# Mutating an antibody Fv against a DUF4160 protein

The target, a DUF4160 domain-containing protein from unclassified Acidobacteriota: MLERRYTLASGLPPFQQIVRGSLVTRYRRCGKPTCHCVNTEGHGPAHYLVVTLKPGKTEQIFLSEEMLPVVRRYLENYSRWWGALEKVSEVNRRLLRMRVAGLAEEAPASKSGRPT

The starting Fv: VH: EVQLQESGPSLVKPSQTLSLTCSVTGDFVKYRFWSWIRKFPGNKLEYMGYIDYNGNTYYHPSLKSRISITRDTSKNQHYLQLSSVTTEDTATYYCANSQGDYWGEGTLVTVSA VL: DIVLTQSPATLSVTPGDSVSLSCRASQSVYNALHWYQQKSHESPRLLIKYANERASGIPSRFSGSGSGTDFTLSINSVETEDFGMYFCQQTYKQAQTFGGGTKLEIK

In silico complex, binder last:
Amino acid sequence: MLERRYTLASGLPPFQQIVRGSLVTRYRRCGKPTCHCVNTEGHGPAHYLVVTLKPGKTEQIFLSEEMLPVVRRYLENYSRWWGALEKVSEVNRRLLRMRVAGLAEEAPASKSGRPT
Amino acid sequence: EVQLQESGPSLVKPSQTLSLTCSVTGDFVKYRFWSWIRKFPGNKLEYMGYIDYNGNTYYHPSLKSRISITRDTSKNQHYLQLSSVTTEDTATYYCANSQGDYWGEGTLVTVSA
Amino acid sequence: DIVLTQSPATLSVTPGDSVSLSCRASQSVYNALHWYQQKSHESPRLLIKYANERASGIPSRFSGSGSGTDFTLSINSVETEDFGMYFCQQTYKQAQTFGGGTKLEIK
């Protein structure tokens, strides 16, 4: 079990390279009556990182085209961290159950139960 | 060890909906981005789309009206549906994590009358 | 869509040769270019991510270079297990694309 936790942790990307969110692409209309964007998707794509901070509150961060692959990688890295934390937590819950079961077996010879 | 396995029918009639399941072991569907890719006869690979860990989807524009990618985190599975298929949809279909580290074995789907 | 043009289409070599495979993008994909190997009857295997980073478990004889529009996969001293198809993929746009592939075959 300890080796499994080490394996899960050793492959993690640097913590400086993680971010939560979604990539969103938007087009903006310029309002000029002669511009072709009046009849199309609008002026060139604008890319954002969108993060829900709490219900009803989001943050948007504009991304230059150069930053797109960087942020996409950071989002993938967040997923790697999240999955690793969940797997480590699962291992630790198994270990905790074994420890609780061991304490319960050690306690049958006494009246001491769980404190209140 | 992470393993992905596609399952579903190998033969589909034109105009029907192609439905595939990707079953994942050794990892959590809930916390990952998952992609579908297909390989046509002649070794041409086409990226179809993904579902992210928030349940949001991206679909390739050429497929947008016909494709649906979904997931069931309790079964640790994700799914592809492609409606109104034609013989041009005959391909080997792969599920993969979006980073490309893990791929299913692929399943050949033939669309034929 | 961003078009990835791979060349040559076929490369015939003897084990022990060193080779380079080209992938050219129709527009800059920065470093969001990845390389896969696919042998007969197998699924694609990620070799190189982000232009020059070897994926886990990939032998050091594989290396990647390039940025922007011109990318190269190098195989130093080809081994018999290396024969098969090689594909590049761009992930810069959400509309991701693959190259047409290079077949590496025994001479």

The site combines the target's helical surface, from Glu65 to Lys87, with a strand around Ser22. Antibody residues are marked HC (heavy chain) or LC (light chain) and numbered sequentially along each; unmarked residues are the target's. Each candidate modifies the parent, the best design so far. All structures and outcomes come from computed predictions, not measurements.

## LC Y50D and E53Y

The thing to know about this pair is that it greatly weakens the predicted interaction. In the parent, LC Tyr50 lies against Arg73 and hydrogen-bonds to Glu76, while LC Glu53 salt-bridges Arg73. The candidate has no reliable placement; losing that bridge and putting an acid near Glu76 are plausible causes.

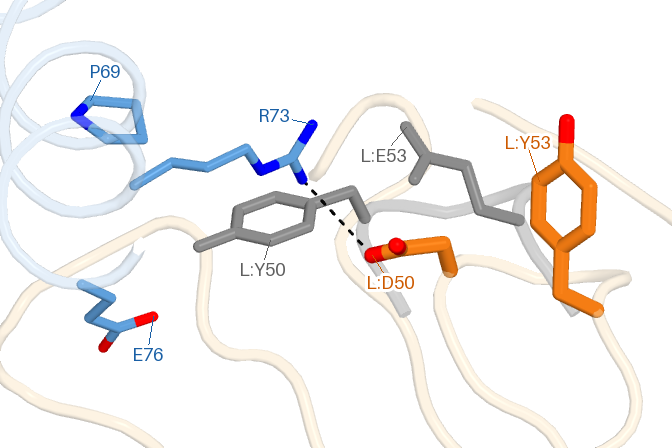
LC Y50D and E53Y near Arg73 and Glu76, with old side chains gray, new ones orange and target residues blue. In every panel, a dashed line is a polar contact in that particular model; the text counts only contacts that most of the models share.

## HC Y31T and LC T91N

Relative to the parent, this candidate is predicted to bind better. The smaller HC Thr31 keeps Ser79 and Trp82 but trades Glu86 for Gly83, perhaps making room for the salt bridge HC Lys30 now forms with Glu86. LC Asn91 adds packing against Arg72. Neither mutation is isolated, and both carry forward.

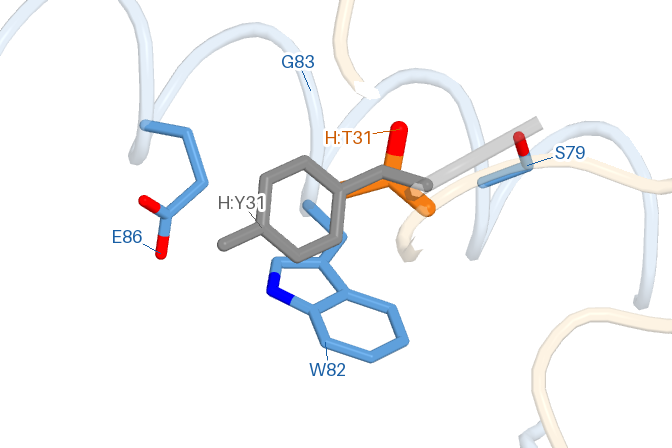
HC Y31T with Ser79, Trp82, Gly83 and Glu86.

## HC F33Y, HC N56D and LC Q94E

Per the model, binding after these mutations moves sharply downward. LC Glu94 exchanges a Thr25 hydrogen bond for an Arg72 salt bridge, but HC Tyr33 only grazes Leu75, and HC Asp56 and HC Asn54 lose their bonds around Ser22. Those losses apparently outweigh the new charge pair.

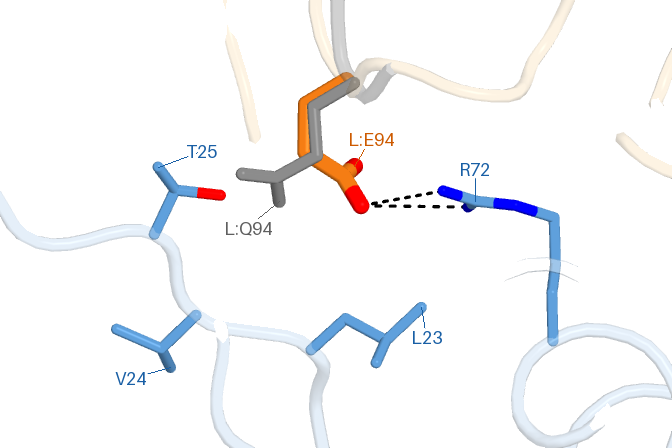
LC Q94E with Thr25 and Arg72.

## HC R32H and LC Y30R

This pair greatly weakens the modelled interaction and leaves the docking uncertain. HC Arg32 only brushes Ser79 in the parent, whereas LC Tyr30 rests on Glu65 and Glu66. Arginine may replace that ring poorly despite its complementary charge, though either mutation could be responsible.

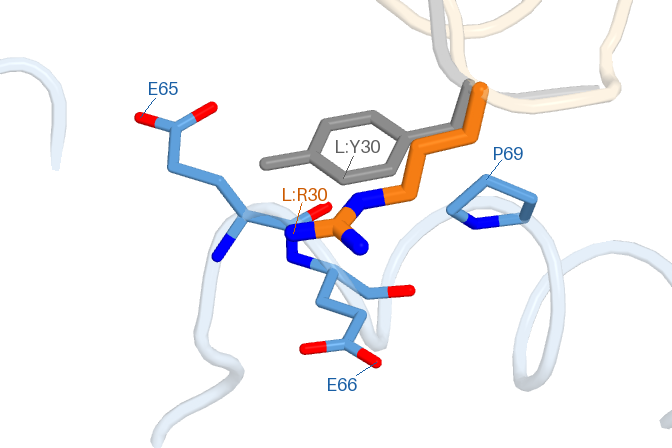
LC Y30R overlaid on the parent's pose, near Glu65 and Glu66.

## HC D52N

Relative to the parent, HC D52N is expected to bind far worse. HC Asp52 hydrogen-bonds to Ser22; with asparagine, no dependable complex emerges. The shapes are similar, suggesting that the charged carboxylate matters as an acceptor.

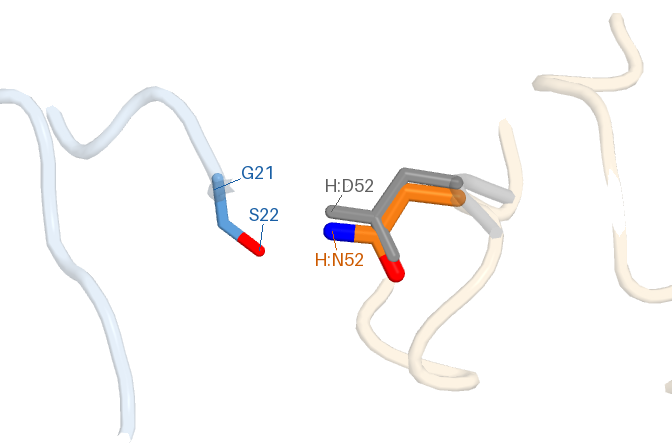
HC D52N overlaid on the parent's pose, near Gly21 and Ser22.

## HC N54Y, HC Q99N and LC E53W

Modelled binding drops steeply, with no trustworthy placement. The parent hydrogen-bonds through HC Asn54 to Gly21 and Ser22, and through HC Gln99 to the Glu76 backbone. Bulky rings may disrupt the Ser22 site and LC Glu53's pairing with Arg73, but the effects cannot be separated.

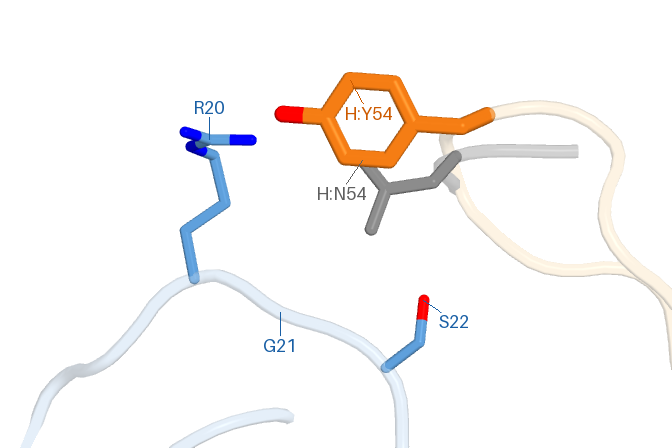
HC N54Y overlaid on the parent's pose, near Gly21 and Ser22.

## HC D27Y

The thing to know about HC D27Y is that it greatly weakens the predicted interaction, leaving the pose unresolved. HC Asp27 only skims Lys87 in this parent, so contacts explain little; longer-range charge attraction may matter.

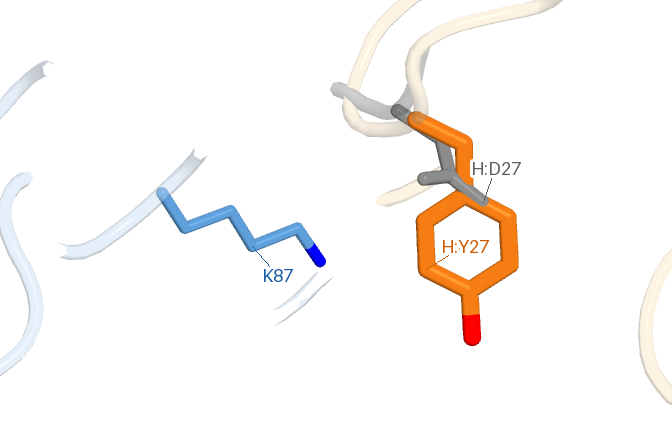
HC D27Y overlaid on the parent's pose, near Lys87.

## HC N54D and LC Y50F

Relative to the parent, this pair is predicted to bind far worse, without a convincing pose. Both mutations remove hydrogen-bond donors, a possible cause: the HC Asn54 amide facing Gly21 and Ser22, and the LC Tyr50 hydroxyl facing Glu76.

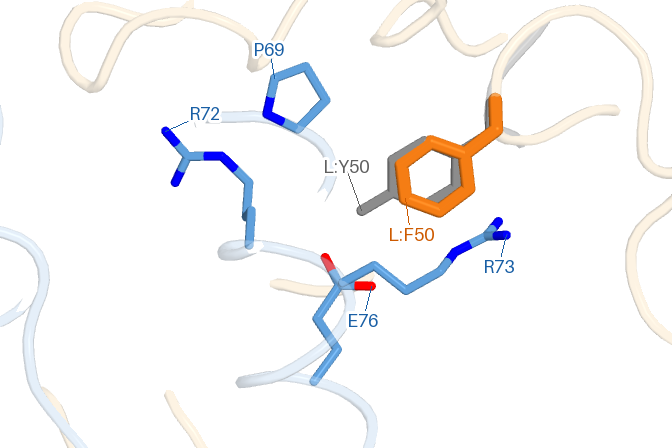
LC Y50F overlaid on the parent's pose, near Arg73 and Glu76.

## HC N56T and Q99H

Per the model, binding moves neither up nor down appreciably, so the parent stays. HC Thr56 gives up the Ser22 hydrogen bond, while HC His99 bonds to Glu76's side chain instead of its backbone. The lost bond may be dispensable, or offset.

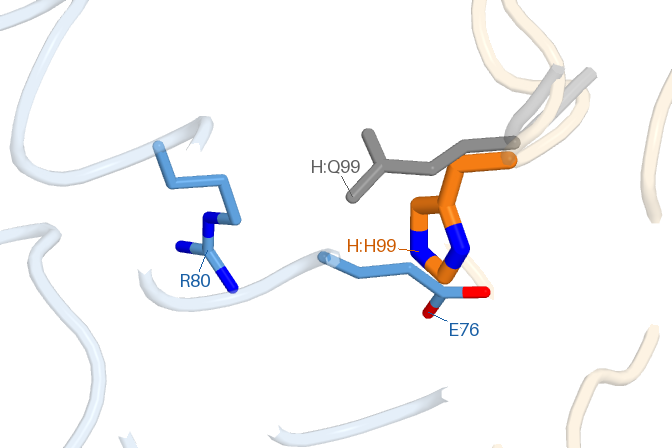
HC Q99H with Glu76 and Arg80.

## HC D52N and LC K93A

These mutations greatly weaken the computed interaction, and no reliable arrangement appears. LC Lys93 only brushes Pro45, His47 and Arg72 in the parent. HC D52N, which alters a Ser22 partner, already fares badly alone and could explain the result.

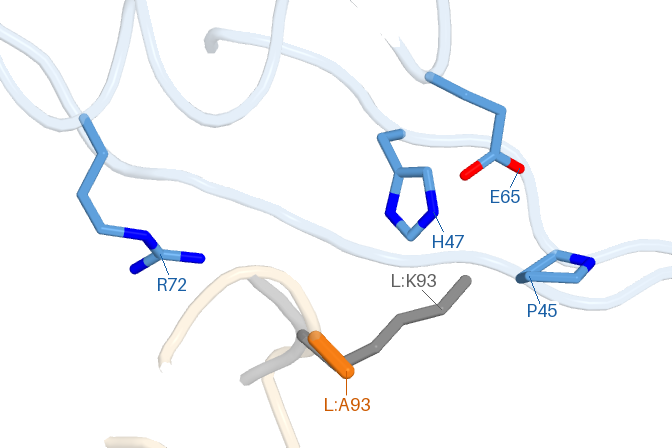
LC K93A overlaid on the parent's pose, near Pro45, His47 and Arg72.

## LC Y50F and Y92F

Relative to the parent, this pair is expected to bind about the same and is not kept. Hydrogen bonds to Glu76 and Glu65 disappear, but LC Phe50 still covers Arg73, and LC Phe92 still meets Glu65, Leu68 and Pro69. Here the rings seem more important than their hydroxyls.

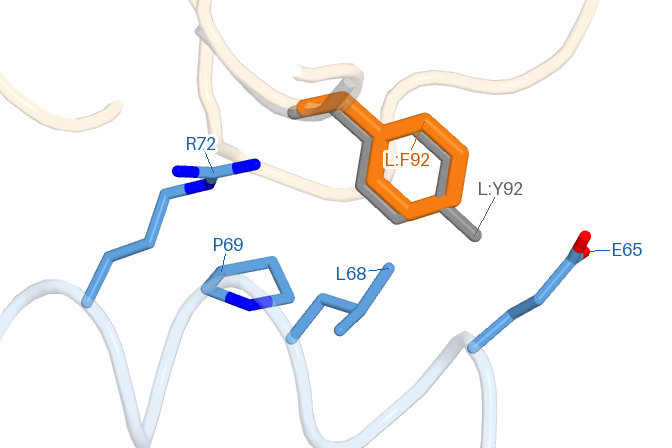
LC Y92F with Glu65, Leu68, Pro69 and Arg72.

## HC G26P and F28N

Predicted binding falls far below the parent's. HC Asn28 loses the ring's packing against Glu86 and Lys87, HC Pro26 loses glycine's faint Lys87 contact, and the HC Lys30 bridge to Glu86 breaks. Either ring removal or proline's rigid backbone could unsettle this loop.

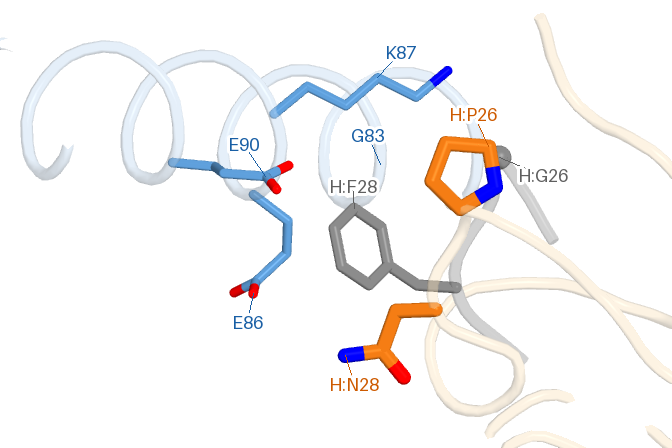
HC G26P and F28N with Glu86 and Lys87.

## HC F33M

The thing to know about HC F33M is that it strengthens the predicted interaction, so it carries forward. Phenylalanine sits against Leu75, whereas methionine makes no consistent contact. However, HC Arg32 and HC Tyr53 gain hydrogen bonds to the Ser79 and Leu75 backbones, respectively. A flexible side chain may let these neighbours settle closer.

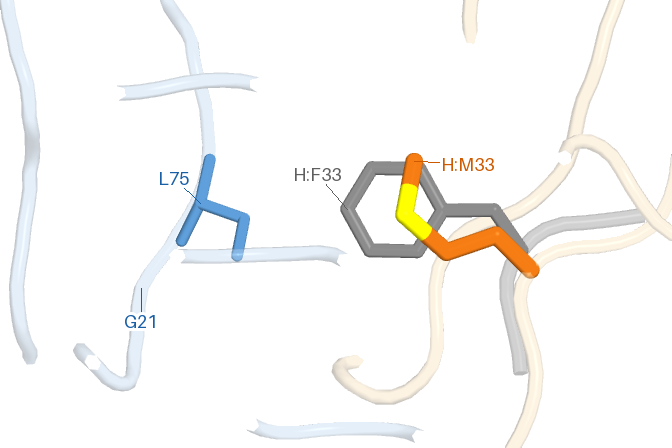
HC F33M with Gly21 and Leu75.

## HC R32Y, HC N54Q and LC Y30R

Relative to the parent, this candidate is predicted to bind far worse. LC Arg30 swaps ring packing for a Glu66 salt bridge. HC Tyr32 and HC Gln54 lose bonds to the Ser79 and Gly21 backbones, and HC residues 26–28 loosen from Lys87. The added bridge apparently cannot compensate.

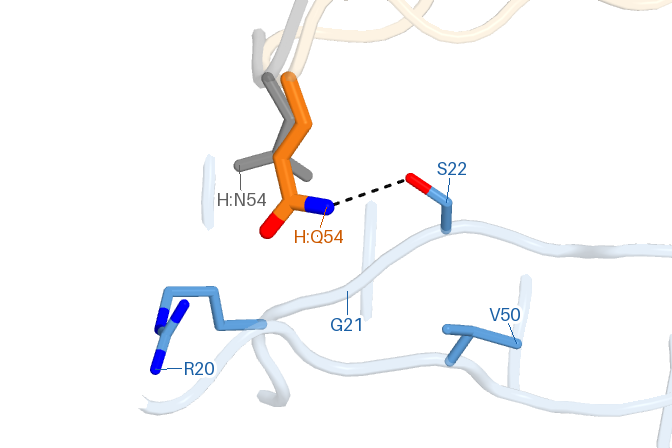
HC N54Q with Arg20, Gly21 and Ser22.

## HC K30R, LC K93L and LC Q94N

Per the model, binding moves upward, and all three mutations carry forward. HC Arg30 retains Trp82 packing and the Glu86 bridge, while LC Leu93 remains peripheral. The shorter LC Asn94 trades Thr25 for hydrogen bonds to the Leu23 backbone and Arg72. Linking strand and helix may help, though no mutation is isolated.

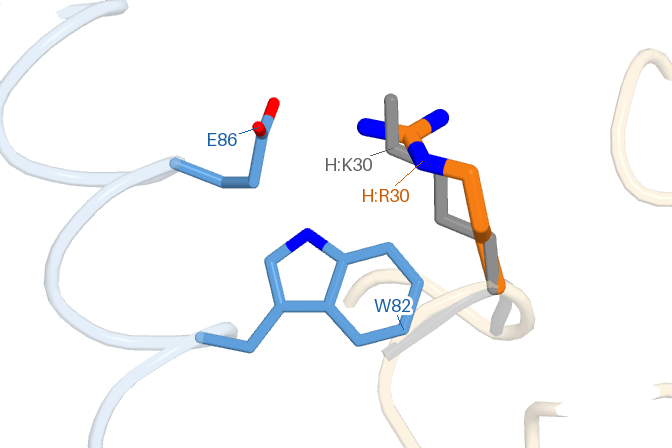
HC K30R with Trp82 and Glu86.

## HC F28A and LC Y50F

This pair weakens the predicted interaction. HC Ala28 no longer reaches Glu86 or Lys87, and LC Phe50 keeps Arg73 but loses the Glu76 hydrogen bond. Either loss could contribute.

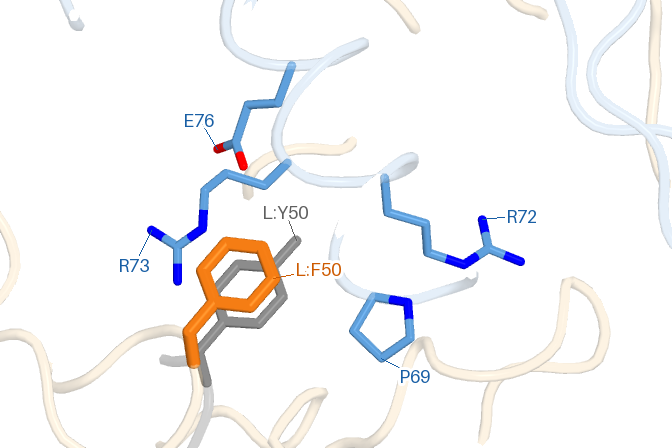
LC Y50F with Arg73 and Glu76.

## HC G100R and LC Y50F

Relative to the parent, this candidate is expected to bind worse. Neither glycine nor arginine at HC 100 holds a target contact. The cost may come from altered loop geometry or LC Phe50's missing bond to Glu76.

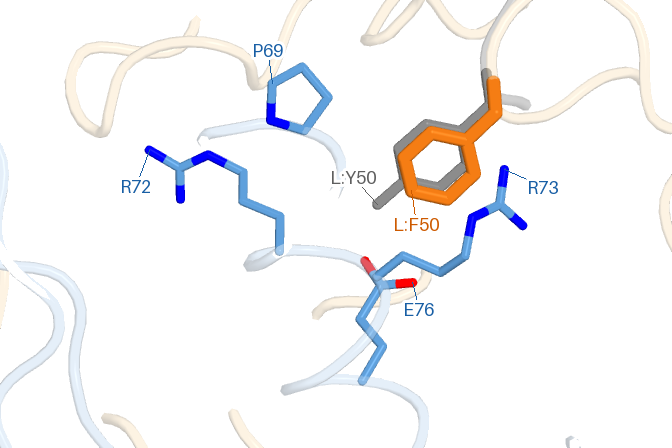
LC Y50F with Pro69, Arg72, Arg73 and Glu76.

## HC N54D and LC Y50F, on the current parent

Modelled binding moves downward. HC Asp54 salt-bridges Arg20 instead of bonding to Gly21 and Ser22, while Glu76 loses its bond to LC Tyr50 and the packing HC Met33 supplies in this parent. The new charge pair seems a poor exchange.

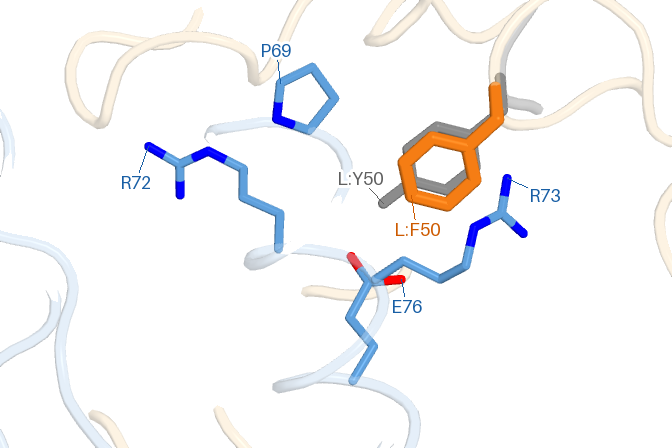
LC Y50F beside Arg73 and Glu76.

## The final design

The best design combines HC K30R, Y31T and F33M with LC T91N, K93L and Q94N. It is predicted to bind far better than the start, with a confidently modelled interface.

Its sequence: VH: EVQLQESGPSLVKPSQTLSLTCSVTGDFVRTRMWSWIRKFPGNKLEYMGYIDYNGNTYYHPSLKSRISITRDTSKNQHYLQLSSVTTEDTATYYCANSQGDYWGEGTLVTVSA VL: DIVLTQSPATLSVTPGDSVSLSCRASQSVYNALHWYQQKSHESPRLLIKYANERASGIPSRFSGSGSGTDFTLSINSVETEDFGMYFCQQNYLNAQTFGGGTKLEIK

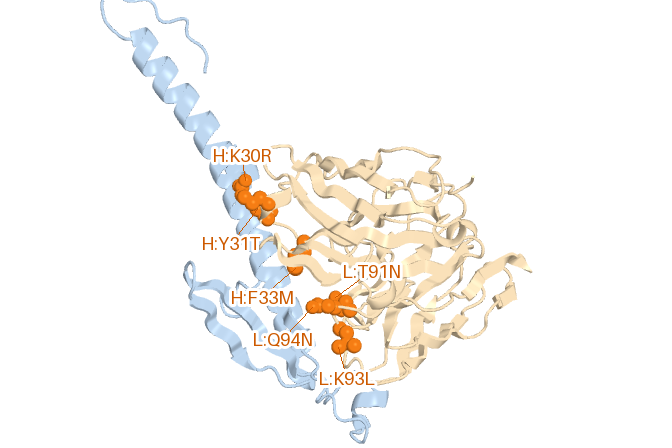
The whole complex, target pale blue and binder pale orange, with mutated side chains as orange spheres.

## What the target wants

Around Trp82, Glu86 and Lys87, the predictions favor an acid at HC 27, an aromatic ring at HC 28, a positive charge at HC 30 and a small residue at HC 31. Nearby, flexible methionine suits HC 33, and HC Tyr53 lies against Tyr78, Ser79 and Trp82.

Along Gly21 to Leu23, they favor short polar side chains: HC Asp52, HC Asn54 and LC Asn94. From Glu65 to Glu76, they favor rings at LC 30, 50 and 92, LC Asn91 against Arg72, and LC Glu53 opposite Arg73. Many of these preferences rest on combined mutations.

The clearest things to avoid are neutralizing HC Asp52 and putting tyrosine at HC 27. Candidates that gain a salt bridge while sacrificing established packing or hydrogen bonds are also consistently predicted to bind worse.